A binder to this site on a type II toxin-antitoxin system RelE/ParE family toxin from Flavobacteriales faced a mixed chemical surface. Aromatic and aliphatic side chains lay among acids, bases and amides, across both helices and strands. Covering such a surface means shielding nonpolar groups from water without leaving polar ones buried and unpaired.

Target sequence: MIEGNNPSYDIIWDHSAKEDLRLIFEFNKSKFSNEFAQKINIEIYEVVGNIVFLKQWQKDEILGEPYRRIVVRHYKVIYRISDNKTIRILMVFDVRQDPSKYKLE

Starting minibinder sequence: SRRRRRRREVREEVERVLDEIEAIIADARRRLPPGAFADFEADARDDLDEIREQLDAFEQSDDDSQADLLVRFARMFLRHVRARYREAQQ

This is the structural model for those sequences.
Amino acid sequence: MIEGNNPSYDIIWDHSAKEDLRLIFEFNKSKFSNEFAQKINIEIYEVVGNIVFLKQWQKDEILGEPYRRIVVRHYKVIYRISDNKTIRILMVFDVRQDPSKYKLE
Amino acid sequence: SRRRRRRREVREEVERVLDEIEAIIADARRRLPPGAFADFEADARDDLDEIREQLDAFEQSDDDSQADLLVRFARMFLRHVRARYREAQQ
Repeated sequence: MIEGNNPSYDIIWDHSAKEDLRLIFEFNKSKFSNEFAQKINIEIYEVVGNIVFLKQWQKDEILGEPYRRIVVRHYKVIYRISDNKTIRILMVFDVRQDPSKYKLE
Repeated sequence: SRRRRRRREVREEVERVLDEIEAIIADARRRLPPGAFADFEADARDDLDEIREQLDAFEQSDDDSQADLLVRFARMFLRHVRARYREAQQ
């Protein structure tokens, strides 16, 4: 039983990050298959769901503080930590296609 | 067959997740101010739509290897809705 040993973090996907996943899903479905698109999105969700267990949270090299990043396959996930034990997922993009995605609006 | 039984079990479990999200939306309607509820509902219904789309895709596919992952996928959305509801209540 791990209750009481670790505080839980809530993971909140901002609307823009949820839309990024939808676009990634549609791209992969169109280019490959629905099964492949499901596998990719599930993998991204699972890695993000385990952010709390990372030994350290990596600073994003392009955006700088306070932004953090995880790489999942060729996708970069940008997040930050809120004051109330909340991790907010801000964007997900394919690093092979277009780095101009680094716009936070 | 065993395959038909498993596929039915997956649909039933995902539908239980959908029902629970609908129950959360119903509770939010009673408890949140109208503006906060509208924002919460729109986001939660996007999640419902995504789960339904993935269930439909699974049911049209011959590949059962993703059955457990689909259930985990739906349950992740439920956790996200719960976290958003807790945030909205603060």

All structures and binding outcomes described here came from computation, and none was measured. Each variant of the 90-residue, three-helix binder was built on the best design so far, the incumbent, and compared with it. Substitutions always refer to the binder.

The A83S variant was predicted to bind more weakly than the starting design. Binder A83, on helix 3, had rested against target D10. Serine adds a hydroxyl and favors a helix less than alanine does, either of which may have mattered, but the variant could not be placed reliably on the target.

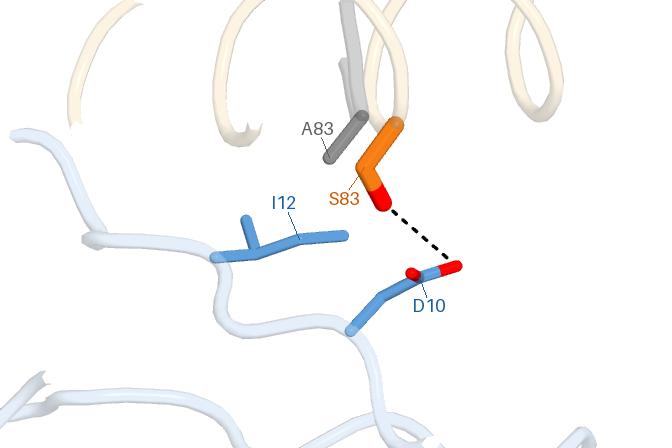
A83S beside target D10 and I12, with the old side chain in gray, the new one in orange and target residues in blue. The close-ups each come from a single predicted structure, whose polar contacts are dashed; the description keeps to bonds found in a majority of the models.

Q54I/F58H was predicted to destabilize the complex. On binder helix 2, Q54 had packed against target F25 and Q38 and hydrogen-bonded to the latter, whereas F58 only grazed Q38. Isoleucine has no side-chain amide to offer, but with paired substitutions and an uncertain binding mode, the cause remained open.

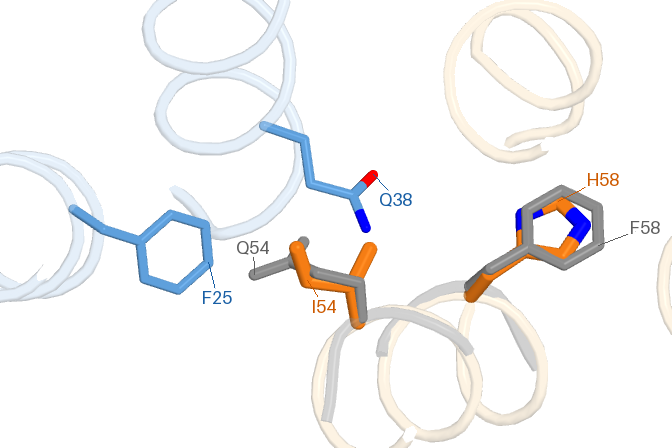
Q54I/F58H near target F25 and Q38, with the variant laid onto the earlier design's pose.

With F73Y, the binder was predicted to bind far more tightly. The ring at this helix 3 position lay against target I42 and Y45 both before and after. Tyrosine preserved that packing and added a hydroxyl that might suit the polar surroundings, although no new contact accounted for the gain. This variant became the incumbent.

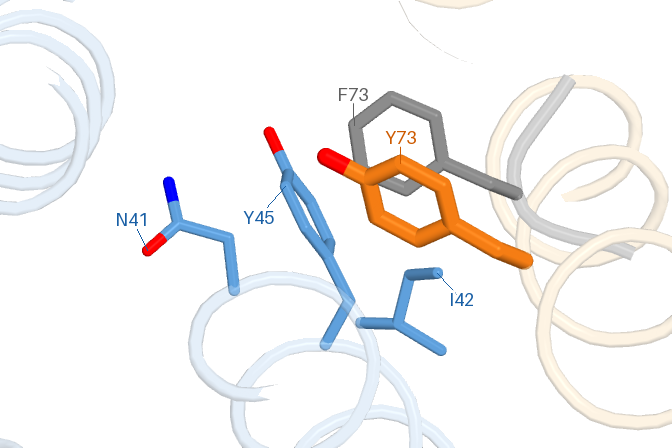
F73Y with target N41, I42 and Y45.

H80Q was predicted to weaken binding and was not kept. Binder H80, on helix 3, had packed against target I12 and W13 and hydrogen-bonded to the W13 backbone. Glutamine retained the W13 contacts but lost I12, while binder R84 came near the like-charged target K18. That arrangement may have been unfavorable in this background.

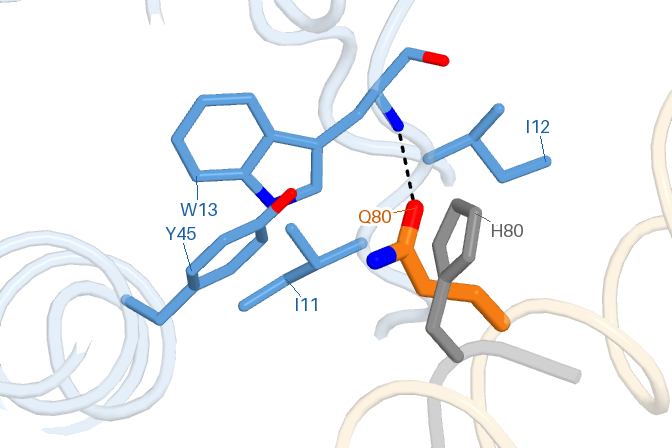
H80Q among target I11, I12, W13 and Y45.

F40L left predicted binding essentially unchanged. Neither residue at this helix 2 position made a persistent contact with the target. A close approach between binder R84 and target R88, both positive, disappeared without evident benefit, and the incumbent stayed.

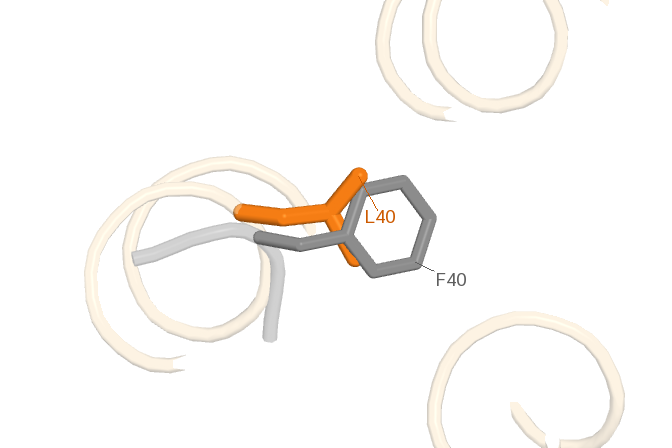
F40L, with no target residue close enough to be drawn.

The pair E13R/L69P was predicted to stabilize the complex and was carried forward. Binder position 13, on helix 1, lacked a stable target contact with either charge. On helix 3, L69 had packed against target I42, whereas proline only brushed I42 and E46. Proline can be tolerated near the start of a helix, but these contacts did not explain the improvement, and neither substitution could be credited alone.

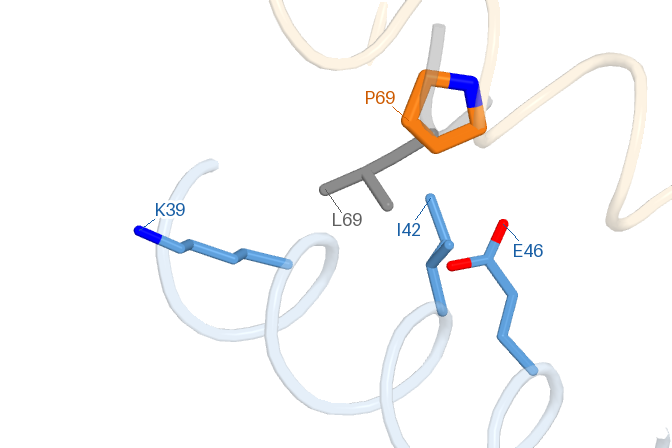
L69P near target K39, I42 and E46.

E87R was predicted to bind far more weakly. Binder E87, late in helix 3, had packed against target I12 and formed a salt bridge with target R88. No dependable model of the complex emerged, but reversing the charge presumably exchanged that attraction for repulsion.

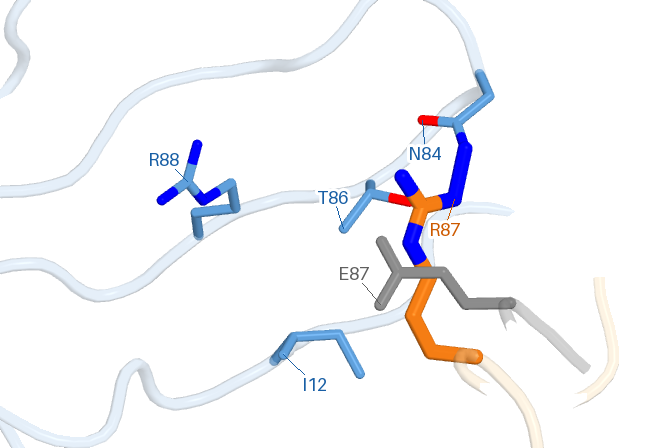
E87R with target I12, N84, T86 and R88.

D43F/Q54D/S61D/R84P was predicted to destabilize the complex greatly, and its binding mode was unresolved. In the incumbent, binder D43 had paired with target K18, Q54 had contacted target F25 and Q38, loop residue S61 had hydrogen-bonded to target E35, and R84 had packed against target I12. The variant removed a salt-bridging acid, put an acid where it could repel E35 and introduced proline well inside helix 3. Any of these, or the change at position 54, could have contributed.

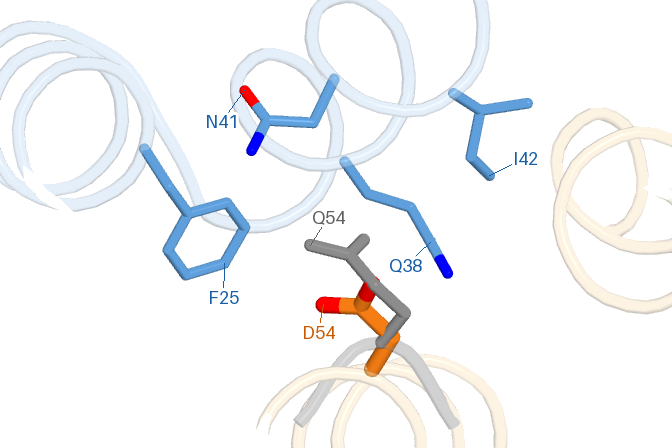
Q54D near target F25, Q38, N41 and I42, with the variant laid onto the earlier design's pose.

Much weaker binding was predicted for Q54Y/A83K. Binder Y54 kept the contacts with target F25 and Q38 and added a hydrogen bond to target N41, while K83 lay against target I12 instead of D10. Elsewhere, binder F77 gained target K18, but binder M76 and R84 lost their packing on target E46 and I12, and binder D43 lost a backbone hydrogen bond to K18. The larger side chains may have shifted the interface, costing more than they added.

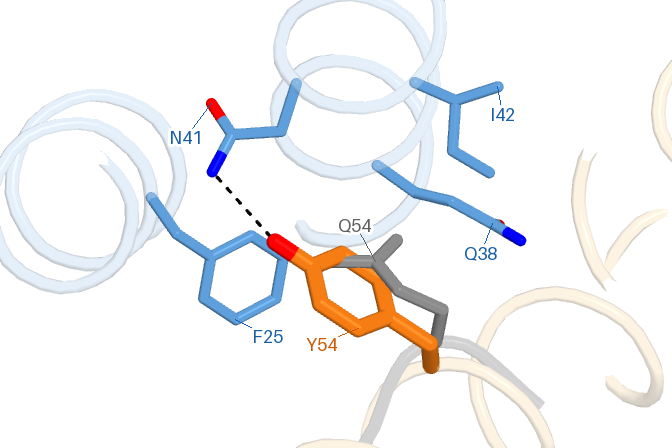
Q54Y with target F25, Q38, N41 and I42.

D43Q alone was predicted to destabilize the complex severely. On helix 2, binder D43 had engaged target K18 through a salt bridge and a backbone hydrogen bond. Neutral glutamine cannot form the ion pair, a plausible cause, although the variant's position on the target was uncertain.

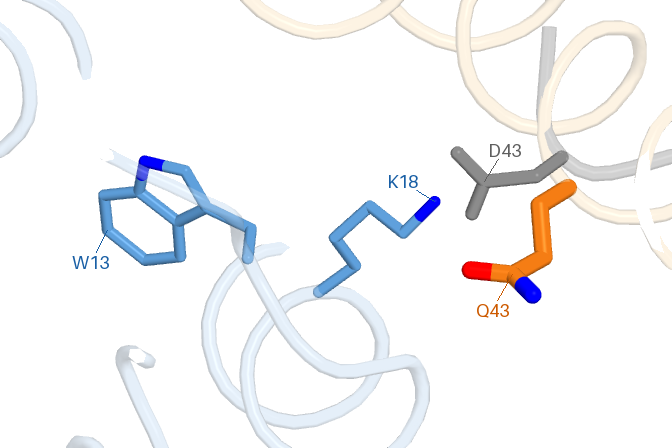
D43Q near target W13 and K18.

The Q54L/H80N variant was predicted to bind more weakly. Binder L54 retained its packing and backbone hydrogen bond with target Q38 but lost target F25. Binder N80 still packed on target W13 and bonded to its backbone, but no longer reached I12. Reduced packing at either position may have been responsible.

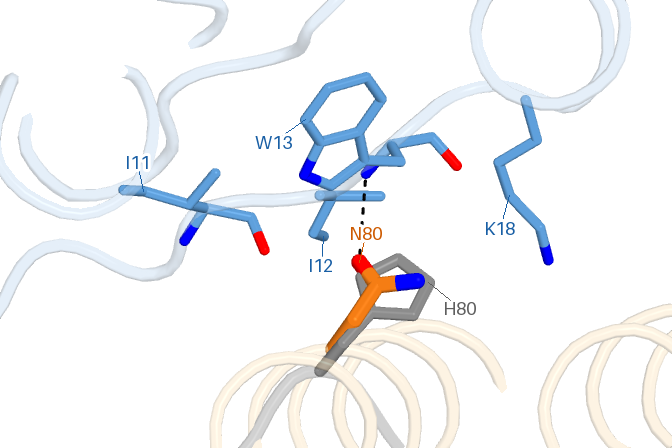
H80N among target I11, I12, W13 and K18.

Q54E was predicted to weaken binding sharply, and no reliable placement was found. Glutamate has nearly the shape of glutamine, but it is charged and its side chain cannot donate a hydrogen bond. The result suggested that the niche beside target F25 and Q38 suited a neutral amide better than a partly buried carboxylate.

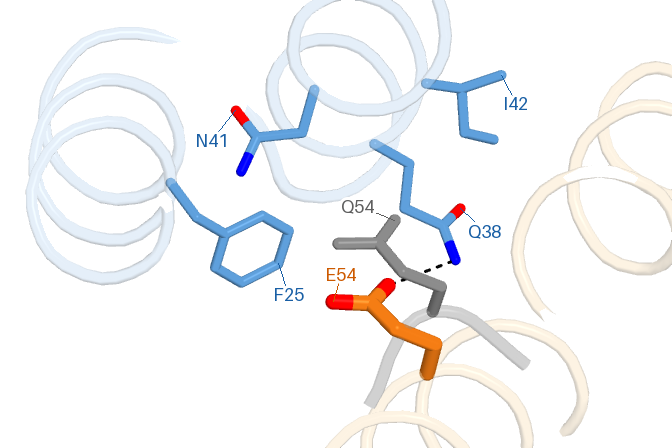
Q54E with target F25, Q38, N41 and I42.

D46E/D62E/E87S/Q90N was predicted to destabilize the complex substantially. Binder E46, on helix 2, turned glancing contacts into a hydrogen bond with target H15 and a salt bridge with target K18, and binder loop residue E62 made a backbone hydrogen bond with target E35. However, binder S87 gave up target I12 and R88, and the terminal N90 lost a faint contact with target N84. Losing the R88 salt bridge may have outweighed the gains, in keeping with E87R.

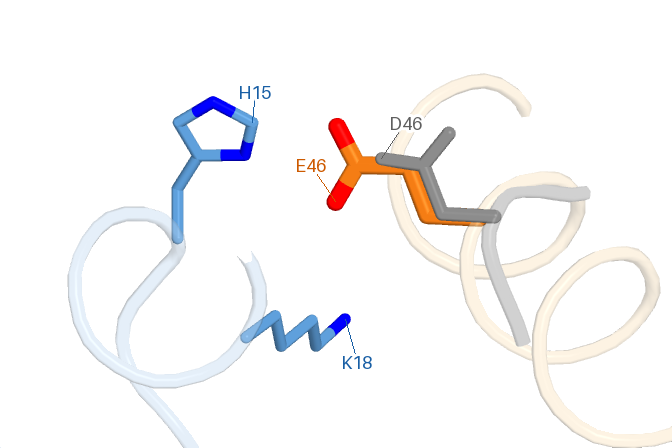
D46E beside target H15 and K18.

H80Q, now made in the incumbent carrying E13R/L69P, was predicted to bind more tightly and was retained. Glutamine again kept the target W13 contacts and lost I12, but this time it also hydrogen-bonded to target Y45. Binder D43 lost its backbone bond to target K18, and binder E87 its packing on I12. The bond to Y45 may have tipped the balance, and the opposite outcomes suggested that this substitution depended on its background.

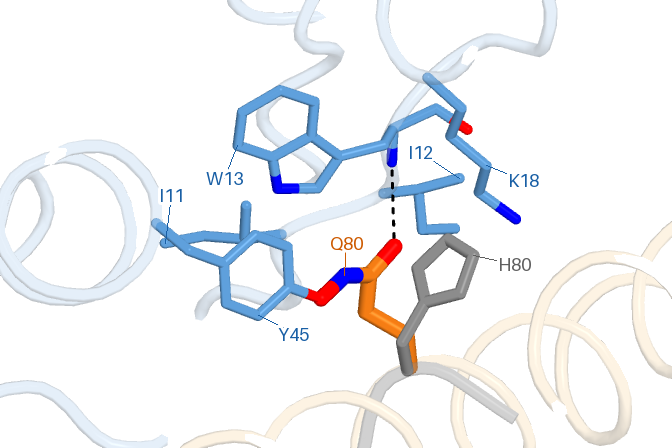
H80Q with target I11, I12, W13, K18 and Y45.

For R72K, the prediction was far weaker binding. Lysine at this helix 3 position preserved the salt bridge with target E46, and binder E87 regained target I12. However, binder Q66 lost its packing on target K39, and binder Q80 lost its hydrogen bonds to target W13 and Y45. Charge alone appeared insufficient, and the longer reach and broad guanidinium group of arginine may have helped seat the helix.

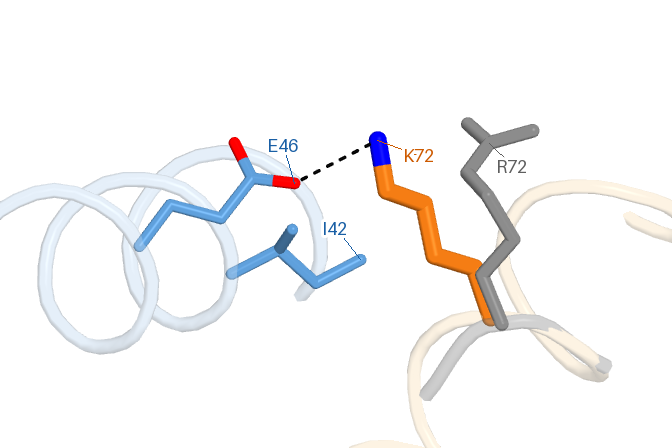
R72K near target I42 and E46, with the old binder laid onto the new pose.

E53K/F58Y/R84Y/E87R was predicted to destabilize the complex markedly. Binder Y58 made a backbone hydrogen bond with target Q38, and Y84 kept target I12 while bonding to the backbone of target W13. Binder R87 hydrogen-bonded to target T86 and the N84 backbone, but the salt bridge with target R88 was gone. Binder K53 also lay near the positive target R22, and binder Q80 lost its bond to target Y45. The charge reversals were plausible causes, though this variant did not isolate them.

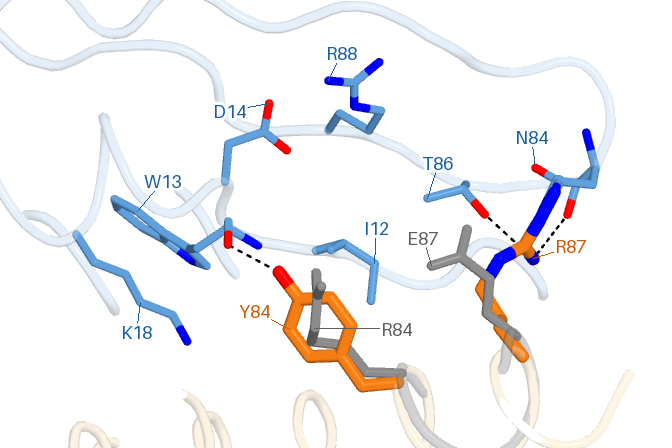
R84Y/E87R with target I12, W13, D14, K18, N84, T86 and R88.

Tighter binding was predicted for A57N/L70I/M76L/Q90S, which became the incumbent. On helix 2, binder N57 packed against target N34 and hydrogen-bonded to it, where alanine had made only slight contact. On helix 3, L76 covered target Y45 and E46 as methionine had, and I70 remained marginal to target Q38 and I42. Binder S90 made no lasting contact. Binder E87 recovered target I12, while Q80 lost its bond to target Y45. The new amide pairing may have helped, but its contribution was not separated from the rest.

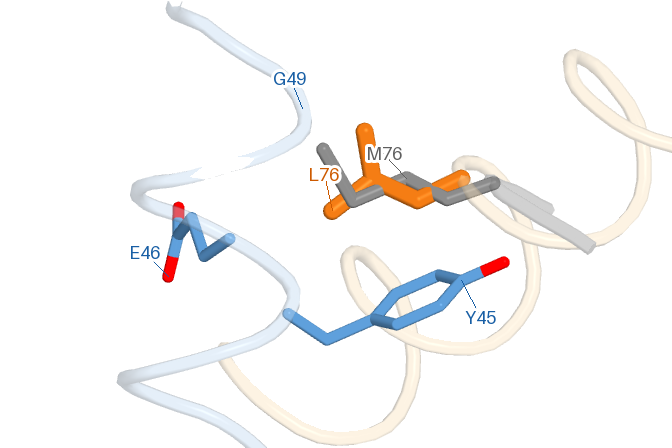
M76L with target Y45, E46 and G49.

R72A was predicted to bind much more weakly. Alanine abolished the salt bridge with target E46, and binder Q66 lost its packing on target K39, as it had with lysine. Both replacements were consistent with arginine holding this part of helix 3 in place.

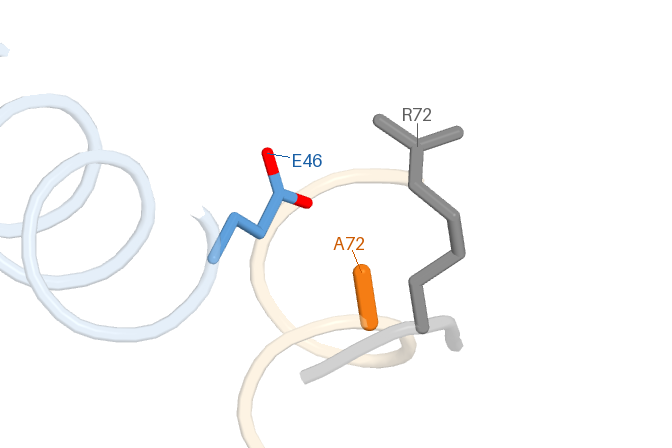
R72A beside target E46.

The best design overall carried E13R/A57N/L69P/L70I/F73Y/M76L/H80Q/Q90S. It was predicted to bind far more tightly than the starting design, with a confidently modelled interface.

Final sequence: SRRRRRRREVRERVERVLDEIEAIIADARRRLPPGAFADFEADARDDLDEIREQLDNFEQSDDDSQADPIVRYARLFLRQVRARYREAQS

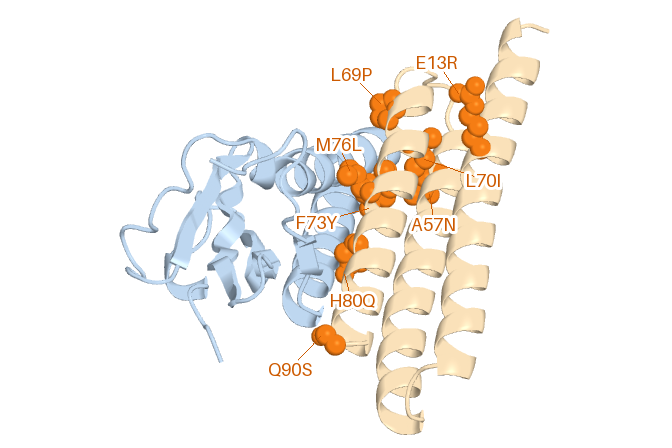
The whole final complex, with the target in pale blue, the binder in pale orange and side chains that differ from the start as orange spheres.

Overall, the predictions favored a nonpolar center surrounded by matched charges. Binder Y73, L76 and F77 covered the patch around target I42 and Y45, with tyrosine strongly preferred to phenylalanine at position 73. Around it, the predictions favored acids at binder positions 43 and 87, facing target K18 and R88, and arginine specifically at 72, facing target E46. The final model also paired binder D47 with target K18, E50 and E53 with target R22, and R86 with target D10, although these pairs were not tested individually.

Neutral amides suited binder position 54, against target F25 and Q38, and possibly 57, against target N34. Glutamine at 80 was favored in only one background, and alanine was preferred to serine at 83. The predictions argued against neutralizing or reversing the acids at 43 and 87, shortening R72, or placing an acid at 54. They also cautioned against pursuing new hydrogen bonds at the expense of established salt bridges and packing, since variants that made this trade were predicted to bind more weakly in several cases.